# Nanobody substitutions against CutA

The target was the divalent-cation tolerance protein CutA from a Hyphomicrobiales bacterium.

Target sequence: MESENDDIVFIYTTFADTQQARRLGAKLIREKLAGCVNIFPGMVSLYEWEGEMQTGNEAAMIIKTRRKRLEAALCRARELHPYETPALMVLPCEFTDETYAKWLISATPAGGS

Starting nanobody (VHH), numbered sequentially along the chain: QVQLQESGGGLVQAGGSLRLSCKASGITVRRYAMTWYRQAPGKERELVALINSRGIIDTVDSVKGRFTISRDNVQNTVYLEMNNLKPEDTAVYYCNAQAIFAGRNYWGQGTQVTVSS

This is the structural model for those sequences.
């Protein structure tokens, strides 16, 4: 196992559609704040708003990054997100295949360290 | 009741310019992500430009440098300035306002832009 202070984490978020998701995801990858994003179309949202049940068609996205880049990735994602109050939830990753984790870490260098 | 009304479309020669407007009522454009989409015949609707509630702009590569999205909070209106138009820009252009946190969005009726060669 690699160091416990540089594990892989997920950020879960949602968008109006896959096009908006791809735009934000691509920026995070280009800026080396995420190694990979997974975008899931066809997400149905259900929630209550002002006493009325609301339903919407959205897209979900999982952002895969290293722990050391998490704070920067969250800050950037919040800044760029189309929604004013986006869902941005961190999901722990209990285990990641060693080869895949090394690749993801190499894609997300920890700046001046 | 939320309404988005697009205007400013029309027929223009290649290399020309148009400005599309999207006037909103029932919402404050400042608080919403405002997006222009377009749909050419036989193609899927595609995102063109977005301005979020924080003022961050995202413009797709195919129109970057030629199209500019902007927002006038006083007039409650969003614009798309289109310069150096090309025949491939021919499409119906739709204004979209995305709700604050999830799911609910509003669409205008669309305005036709036709670019002749």
């Amino acid at each position: 196992m690699e160091s416990e202070n540089d594990d892989i984490v997920f950020i879960y978020t949602t968008f109006a559609d896959t096009q908006q998701a791809r735009r934000l995801g691509a920026k995070l990858i280009r800026e080396k704040l995420a190694g990979c994003v997974n975008i899931f179309p066809g997400m149905v949202s259900l929630y209550e708003w002002e006493g009325e049940m609301q339903t919407g068609n959205e897209a979900a996205m999982i952002i895969k990054t290293r722990r050391k880049r998490l704070e920067a990735a969250l800050c950037r994602a919040r800044e760029l997100h189309p929604y004013e109050t986006p869902a941005l939830m961190v999901l722990p990753c209990e285990f990641t295949d060693e080869t895949y984790a090394k690749w993801l870490i190499s894609a997300t260098p920890a700046g001046g360290s | 009741q939320v309404q988005l009304q697009e205007s400013g479309g029309g027929l223009v020669q290649a290399g020309g310019s148009l400005r599309l407007s999207c006037k909103a009522s029932g919402i404050t454009v400042r608080r919403y992500a405002m997006t222009w989409y377009r749909q050419a015949p036989g193609k899927e609707r595609e995102l063109v430009a977005l301005i979020n509630s924080r003022g961050i702009i995202d413009t797709v590569d195919s129109v970057k440098g030629r199209f500019t999205i902007s927002r006038d909070n006083v007039q409650n209106t969003v614009y798309l300035e289109m310069n150096n138009l090309k025949p491939e820009d021919t499409a119906v252009y739709y204004c979209n306002a995305q709700a604050i946190f999830a799911g609910r969005n509003y669409w205008g009726q669309g305005t036709q832009v036709t670019v002749s060669s």

All structures and binding outcomes here were computed predictions, not measurements.

## D58E/F101W

The binder with D58E/F101W was predicted to be a far weaker hit than the starting design, which remained the baseline. In CDR2, Glu58 kept the aspartate's salt bridge to target Arg23 and added one to Lys27, with its packing moving from Arg23 to Lys27. In CDR3, Trp101 lay against target Tyr47 and Trp49 as the phenylalanine had, but lost Thr85. Either enlargement could have been responsible.

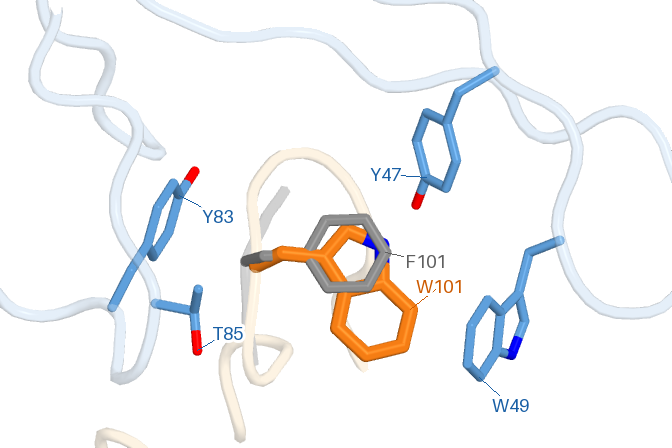
F101W is shown with target Tyr47, Trp49, Tyr83 and Thr85, with the old side chain in gray, the new one in orange and target residues in blue. In every panel, a dashed line is a polar contact in that particular model; the text follows the consensus of the predictions, so the two can differ.

## S53K/G103V

The predicted binding outlook for S53K/G103V was negative, and it was dropped. Lys53 in CDR2 kept the serine's contact with target Glu84 and added a hydrogen bond to its backbone. Val103 in CDR3 made a backbone hydrogen bond to target Tyr47, which the glycine had only grazed. However, binder Asn52 stopped packing against target Pro82, and binder Arg54 lost its bonds to the target backbone at Glu79 and His81. These CDR2 losses may have outweighed the additions.

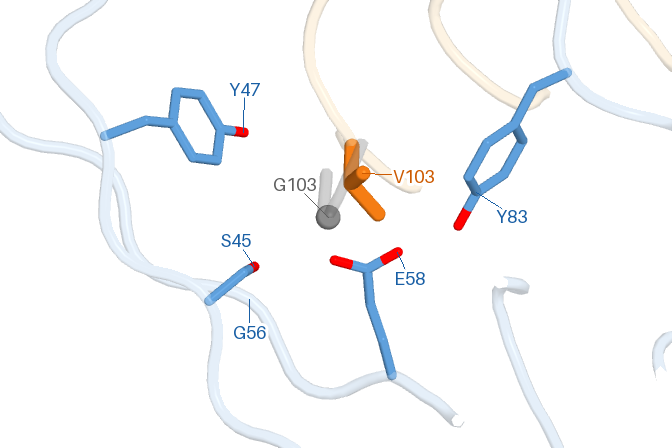
G103V is shown with target Ser45, Tyr47, Glu58 and Tyr83.

## T35Y/N52R

The computed verdict on T35Y/N52R was a large loss. In the baseline, Thr35 in CDR1 brushed target Gln20, while Asn52 in CDR2 bonded to the target backbone at Glu79, Leu80 and His81. The candidate could not be placed reliably, so its contacts were unknown. One or both larger side chains may have lacked room.

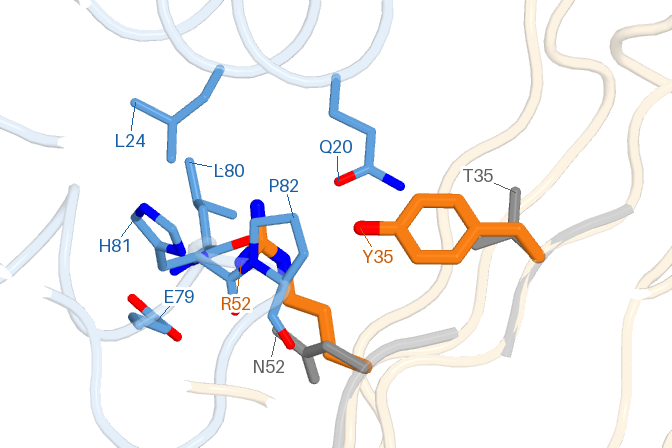
N52R and T35Y are laid onto the earlier design's pose, beside target Gln20, Leu24 and Glu79 through Pro82.

## G103R

If tested, G103R was expected to come out behind the baseline. Where the glycine had made only glancing contact, binder Arg103 formed a salt bridge with target Glu58, hydrogen-bonded to Thr14 and Tyr47, and packed against Tyr47 and Tyr83. Meanwhile, binder Ile100 lost its backbone pairing with target Glu84, and binder Phe101 and Ala102 no longer packed against target Tyr47. The arginine apparently gained its contacts at the expense of the rest of the loop.

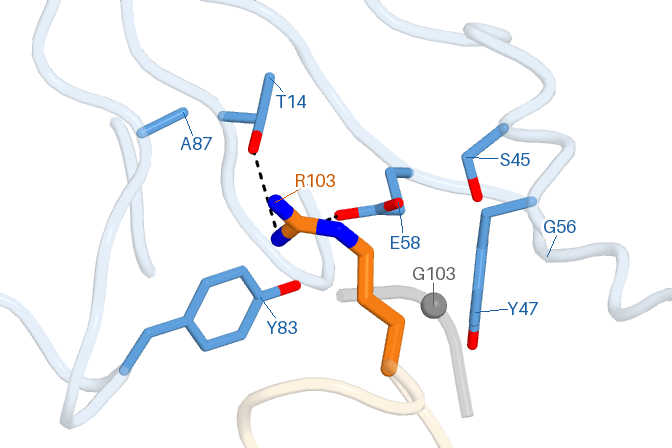
G103R is shown among target Thr14, Tyr47, Glu58 and Tyr83.

## A33P/L50V/S53N

The binder with A33P/L50V/S53N was modelled as a much weaker hit than the baseline. Originally, Ala33 in CDR1 and Leu50 in CDR2 both rested against target Pro82, and binder Ser53 against target Glu84. No dependable pose emerged for the candidate. Disturbed packing around that proline was a plausible cause, but no single substitution could be blamed.

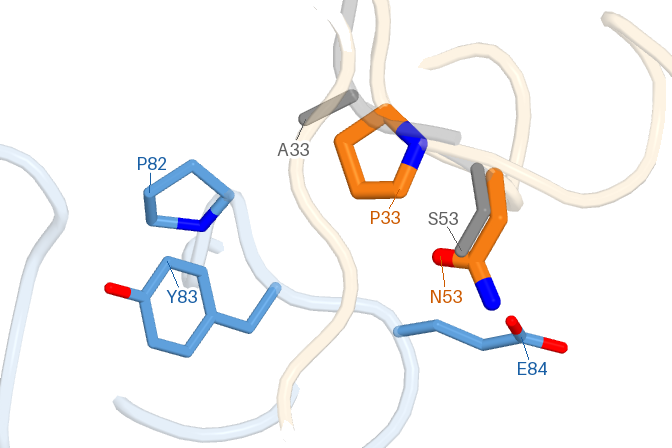
A33P and S53N are shown with target Pro82, Tyr83 and Glu84.

## I100K/A102G

The computed binding outlook for I100K/A102G was positive, and it became the baseline. Lys100 in CDR3 kept the isoleucine's backbone pairing with target Glu84 and Thr85. Binder Gly102 gave up the alanine's packing against target Tyr47 but retained the backbone hydrogen bond. Binder Arg104 gained a backbone bond to that tyrosine, while binder Val60 lost its packing with target Arg23.

Lysine may have suited the acidic surroundings, although no salt bridge appeared, and glycine may have let the loop settle differently. Their contributions could not be separated.

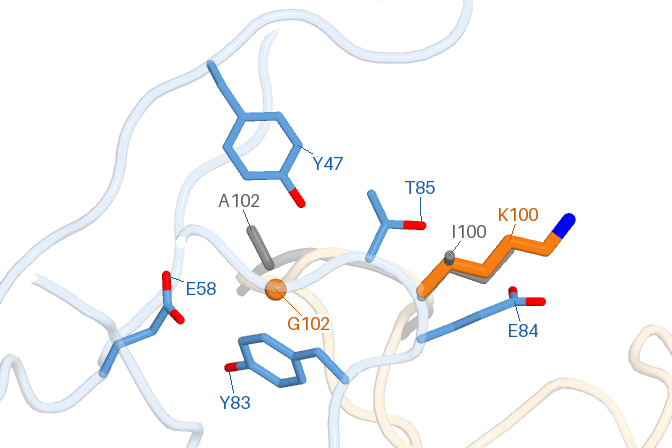
I100K and A102G are shown with target Tyr47, Glu58, Tyr83, Glu84 and Thr85.

## R31M/D58N/G103R

For R31M/D58N/G103R, the predicted verdict was a heavy loss against the new baseline. Met31 in CDR1 lost the arginine's faint contact with target Glu84. The binder's neutral Asn58 gave up the aspartate's salt bridges to target Arg23 and Lys27. Binder Arg103 traded the glycine's backbone bond to target Glu58 for packing against Gln54 and Thr55.

Binder Lys100 also shifted, forming a salt bridge with target Glu58 and losing its backbone pairing with Glu84. Both the missing charge and the rearranged CDR3 could have contributed.

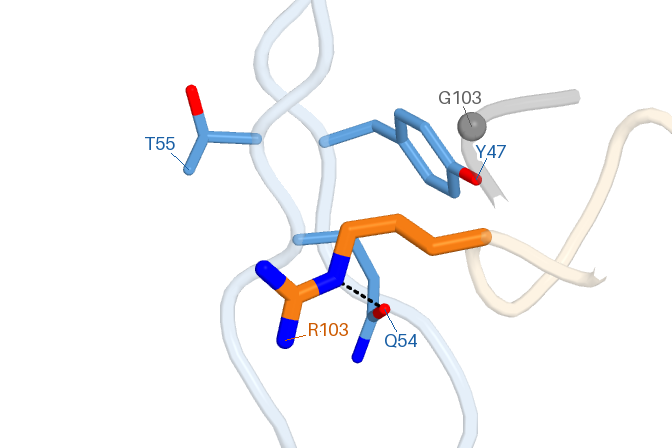
G103R is shown near target Tyr47, Gln54 and Thr55, with the old binder laid onto the new pose.

## A33M/D58F

In a test, A33M/D58F would be expected to fall far behind the baseline. It enlarged the small binder residue facing target Pro82 and replaced the acidic partner of target Arg23 and Lys27 with an uncharged ring. Crowding and lost charge pairing were reasonable guesses, but the candidate's pose was too uncertain to check them.

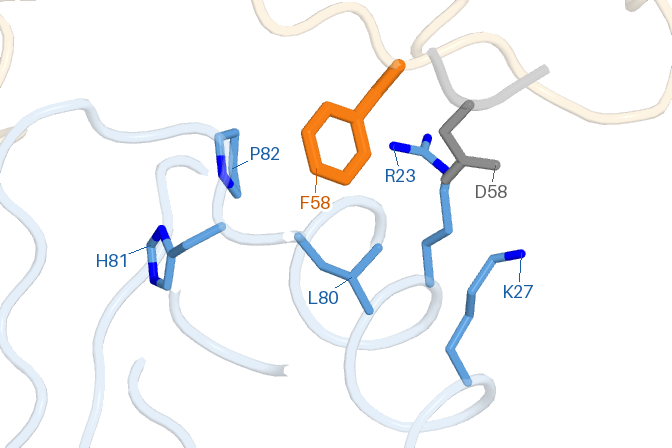
D58F is shown with target Arg23, Lys27 and Leu80 through Pro82.

## F101R

The binder with F101R was predicted to be a hit comparable to the baseline and was not kept. Binder Phe101 had contacted target Tyr47, Trp49 and Thr85, whereas the arginine kept only Thr85. Binder residues 102 to 104 lost backbone bonds to target Tyr47 and Glu58, and binder Val60 regained target Arg23. The contacts did not explain why these losses cost so little.

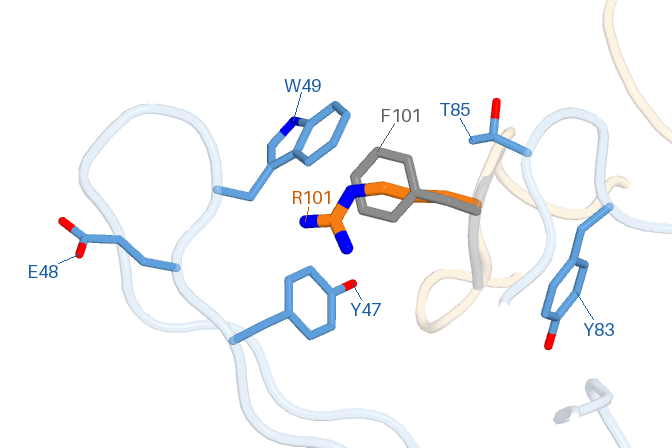
F101R is shown with target Tyr47, Trp49, Tyr83 and Thr85.

## Y32S

The modelled binding outlook for Y32S was favorable, and it joined I100K/A102G in the baseline. Neither tyrosine nor serine at this CDR1 position touched the target consistently. Binder Lys100 gained packing with target Thr85, and binder Phe101 lost it with target Tyr47. The contacts offered no clear explanation, though an indirect effect on loop shape was possible.

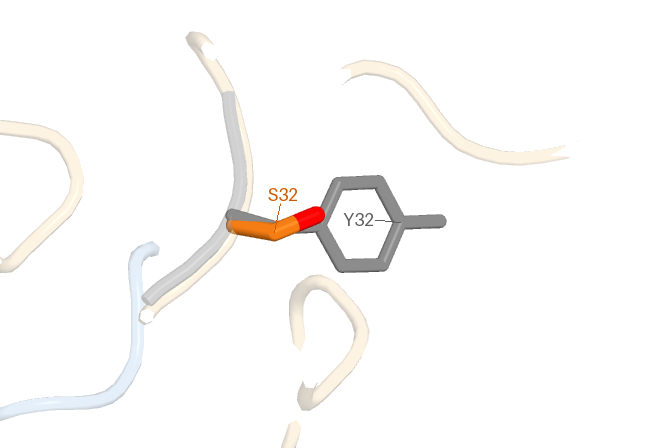
Y32S is shown with no target residue close enough to draw.

## R31K/L50V

The computed verdict on R31K/L50V was a loss. In this baseline, binder Arg31 formed a salt bridge with target Glu84, which the lysine scarcely reached. The binder's shorter Val50 lost the leucine's packing against target Gln20 and Pro82. Both substitutions preserved chemical character but seemed to sacrifice reach, and a new contact between framework Leu47 and target Arg23 did not compensate.

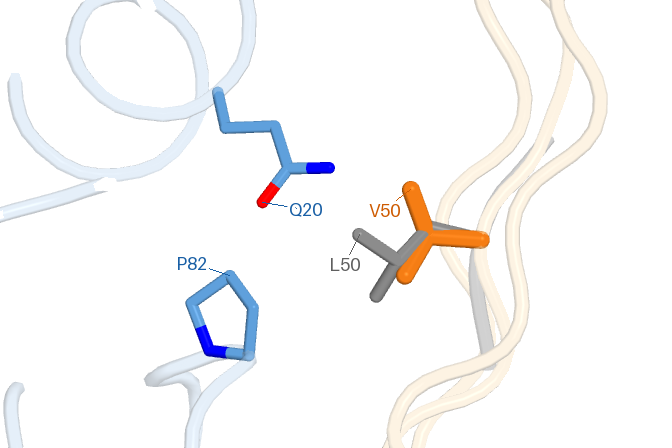
L50V is shown with target Gln20 and Pro82.

## R31I/G103E

If tested, R31I/G103E was expected to finish level with the baseline, which stayed in place. Binder Ile31 lost the salt bridge to target Glu84, but binder Arg30 took it over, and binder Ser32 gained contacts with target Pro82 and Tyr83. Binder Glu103 packed against target Tyr47 and made a backbone bond to it, replacing the glycine's bond to Glu58. These exchanges may have balanced out.

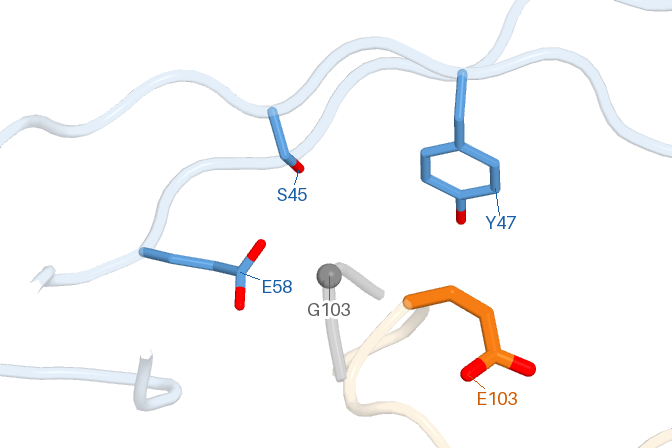
G103E is shown with target Ser45, Tyr47 and Glu58.

## I56F/D58T

The binder with I56F/D58T was a weaker predicted hit than the baseline. Phe56 in CDR2 extended the isoleucine's packing on target Glu79 to include Leu80. Binder Thr58 still touched target Arg23 but could not form salt bridges with it or Lys27, and binder Thr59 lost its backbone bond to that arginine. Some CDR3 contacts also disappeared. The extra hydrophobic contact apparently failed to repay these losses.

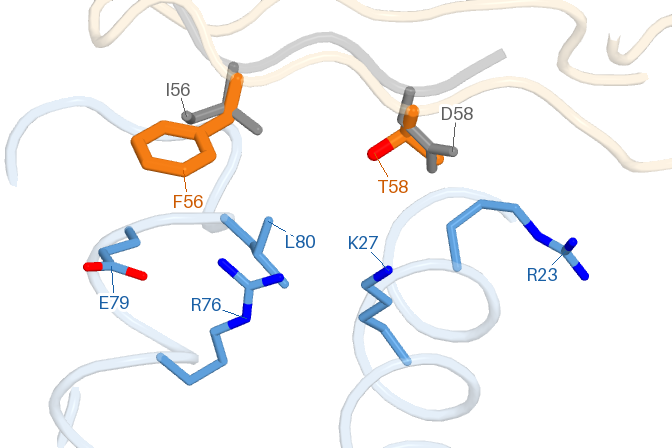
I56F and D58T are shown with target Arg23, Lys27, Glu79 and Leu80.

## Q98R

The predicted binding outlook for Q98R was unfavorable. Arg98 in CDR3 packed against target Ala16 and Tyr83 as the glutamine had, but lost the hydrogen bond to Gln20. Binder Lys100 also stopped packing against target Glu84 and Thr85. A neutral amide seemed to fit here better than a long, charged side chain.

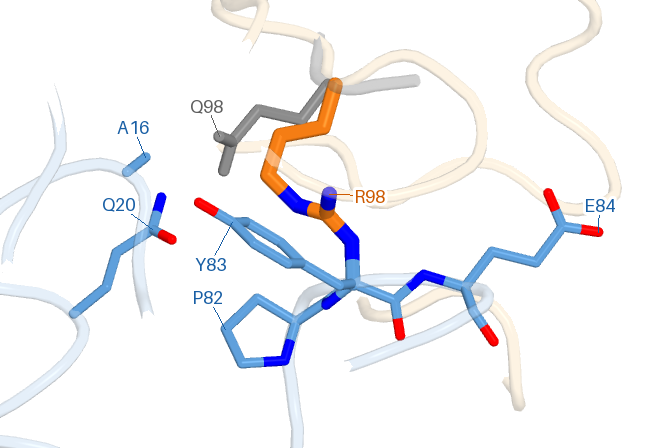
Q98R is shown with target Ala16, Gln20, Tyr83 and Glu84.

## F101R with Ser32 present

When F101R was evaluated on the baseline containing Y32S, the computed verdict was neutral, and it was again left out. Binder Arg101 matched the phenylalanine's packing against target Trp49 and Thr85, although binder Lys100 lost its packing with the latter. Both results suggested that this position did not require an aromatic ring.

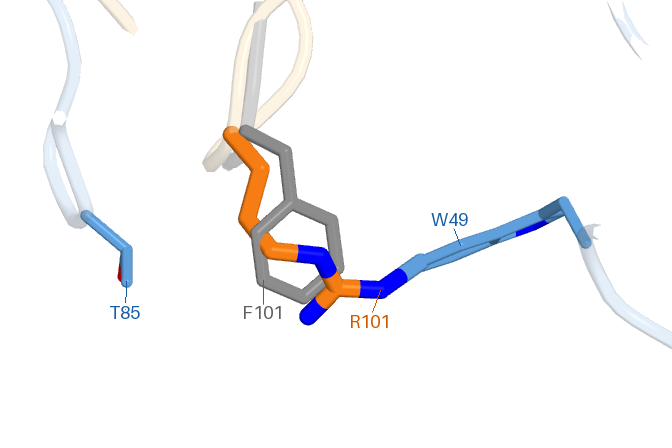
F101R is shown beside target Trp49 and Thr85.

## R31N

In a test, R31N would be expected to tie with the baseline, and it was not adopted. Binder Asn31 lost the arginine's salt bridge and only skimmed target Glu84. That bridge therefore looked dispensable, which made L50V the likelier cause of the R31K/L50V loss.

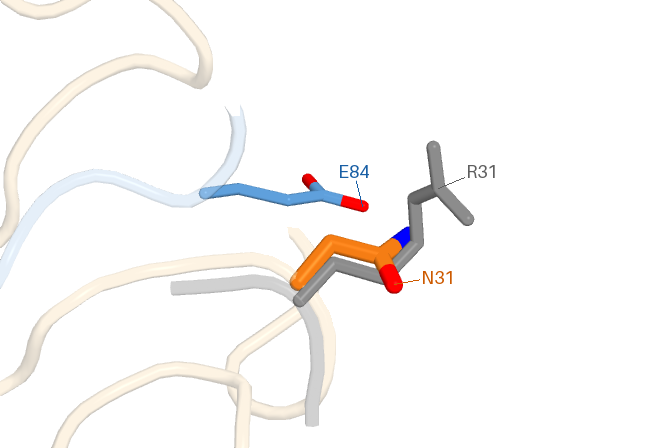
R31N is shown beside target Glu84.

## R31T/N52L/G102A

The binder with R31T/N52L/G102A was modelled as a weaker hit than the baseline. Binder Thr31 lost the salt bridge to target Glu84, while binder Ala102 gained packing against target Tyr83. Binder Leu52 lay against target Leu80, His81 and Pro82, but its nonpolar side chain could not reproduce the asparagine's hydrogen bonds to the target backbone. Binder Leu50 and Ser53 also lost their packing. N52L was the leading suspect, though it was never isolated.

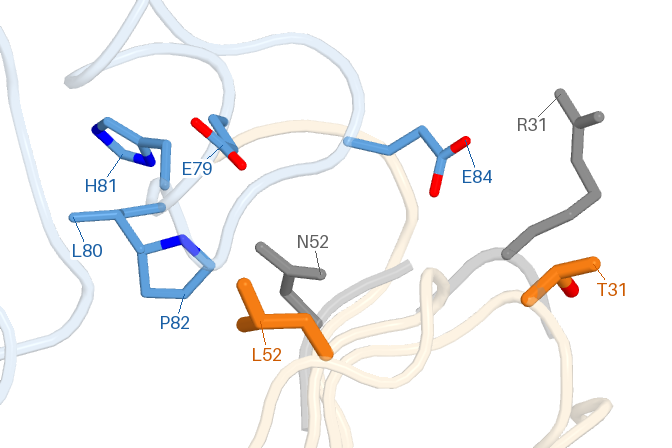
N52L and R31T are shown with target Glu79 through Pro82 and Glu84.

## Q98N/A99G/F101R

The computed binding outlook for Q98N/A99G/F101R was positive, and all three substitutions were kept. Binder Asn98 preserved the glutamine's hydrogen bond to target Gln20 and packing against Tyr83, while releasing Ala16. Binder Gly99 lightly touched target Tyr83, where the alanine had made no consistent contact. Binder Arg101 kept target Thr85 but lost Trp49.

F101R alone had been neutral, so the gain probably involved the other substitutions or the combination. The contacts did not reveal its cause.

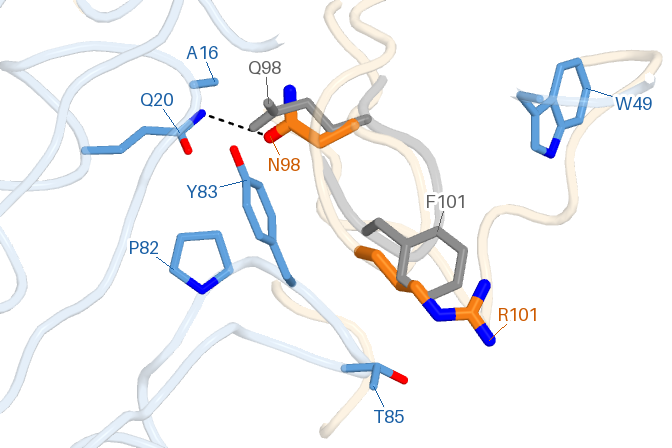
Q98N and F101R are shown with target Ala16, Gln20, Trp49, Tyr83 and Thr85.

## Y32S/Q98N/A99G/I100K/F101R/A102G

The best design overall carried these six substitutions. It was predicted to be far better than the starting nanobody, and its interface was modelled with confidence.

Final sequence: QVQLQESGGGLVQAGGSLRLSCKASGITVRRSAMTWYRQAPGKERELVALINSRGIIDTVDSVKGRFTISRDNVQNTVYLEMNNLKPEDTAVYYCNANGKRGGRNYWGQGTQVTVSS

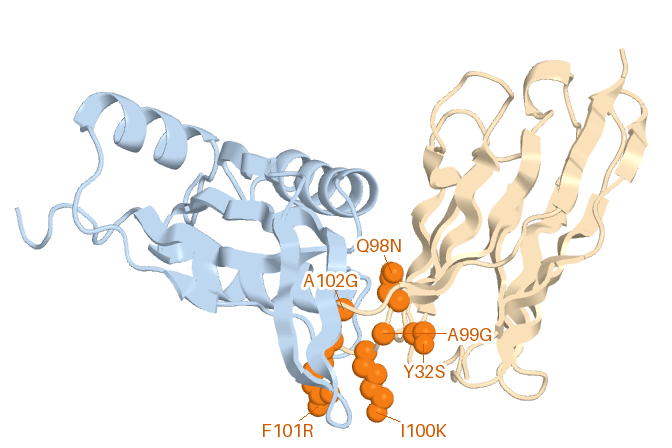
The whole final complex is shown with the target in pale blue, the binder in pale orange and the side chains that differ from the start as orange spheres.

## What the predictions favored

The predictions favored keeping CDR2 intact against the target stretch from Arg78 to Glu84. Binder Asn52 and Arg54 supplied hydrogen bonds to its backbone, while the binder's small Ala33 and longer, hydrophobic Leu50 packed against target Pro82. Binder Asp58 offered a short acidic partner for target Arg23. Framework Tyr37, Arg45 and Leu47 contacted target Asp17, Gln19 and Gln20 between them, but were never varied.

In CDR3, the predictions favored an amide at position 98 to bond with target Gln20, followed by a glycine-rich, basic loop. That loop engaged largely through its backbone, joining binder Lys100 to target Glu84 and Thr85, binder Gly103 to target Glu58, and binder Arg104 to target Tyr47. Binder positions 31 and 101 tolerated some change, and serine was preferred to tyrosine at 32.

The predictions argued against arginine at binder positions 98 and 103. Every candidate that replaced binder Ala33, Leu50, Asn52, Ser53 or Asp58 also lost ground, although none of those substitutions was tried alone. New side-chain contacts were generally not worth disturbing the hydrogen bonds to the target backbone between Arg78 and Thr85.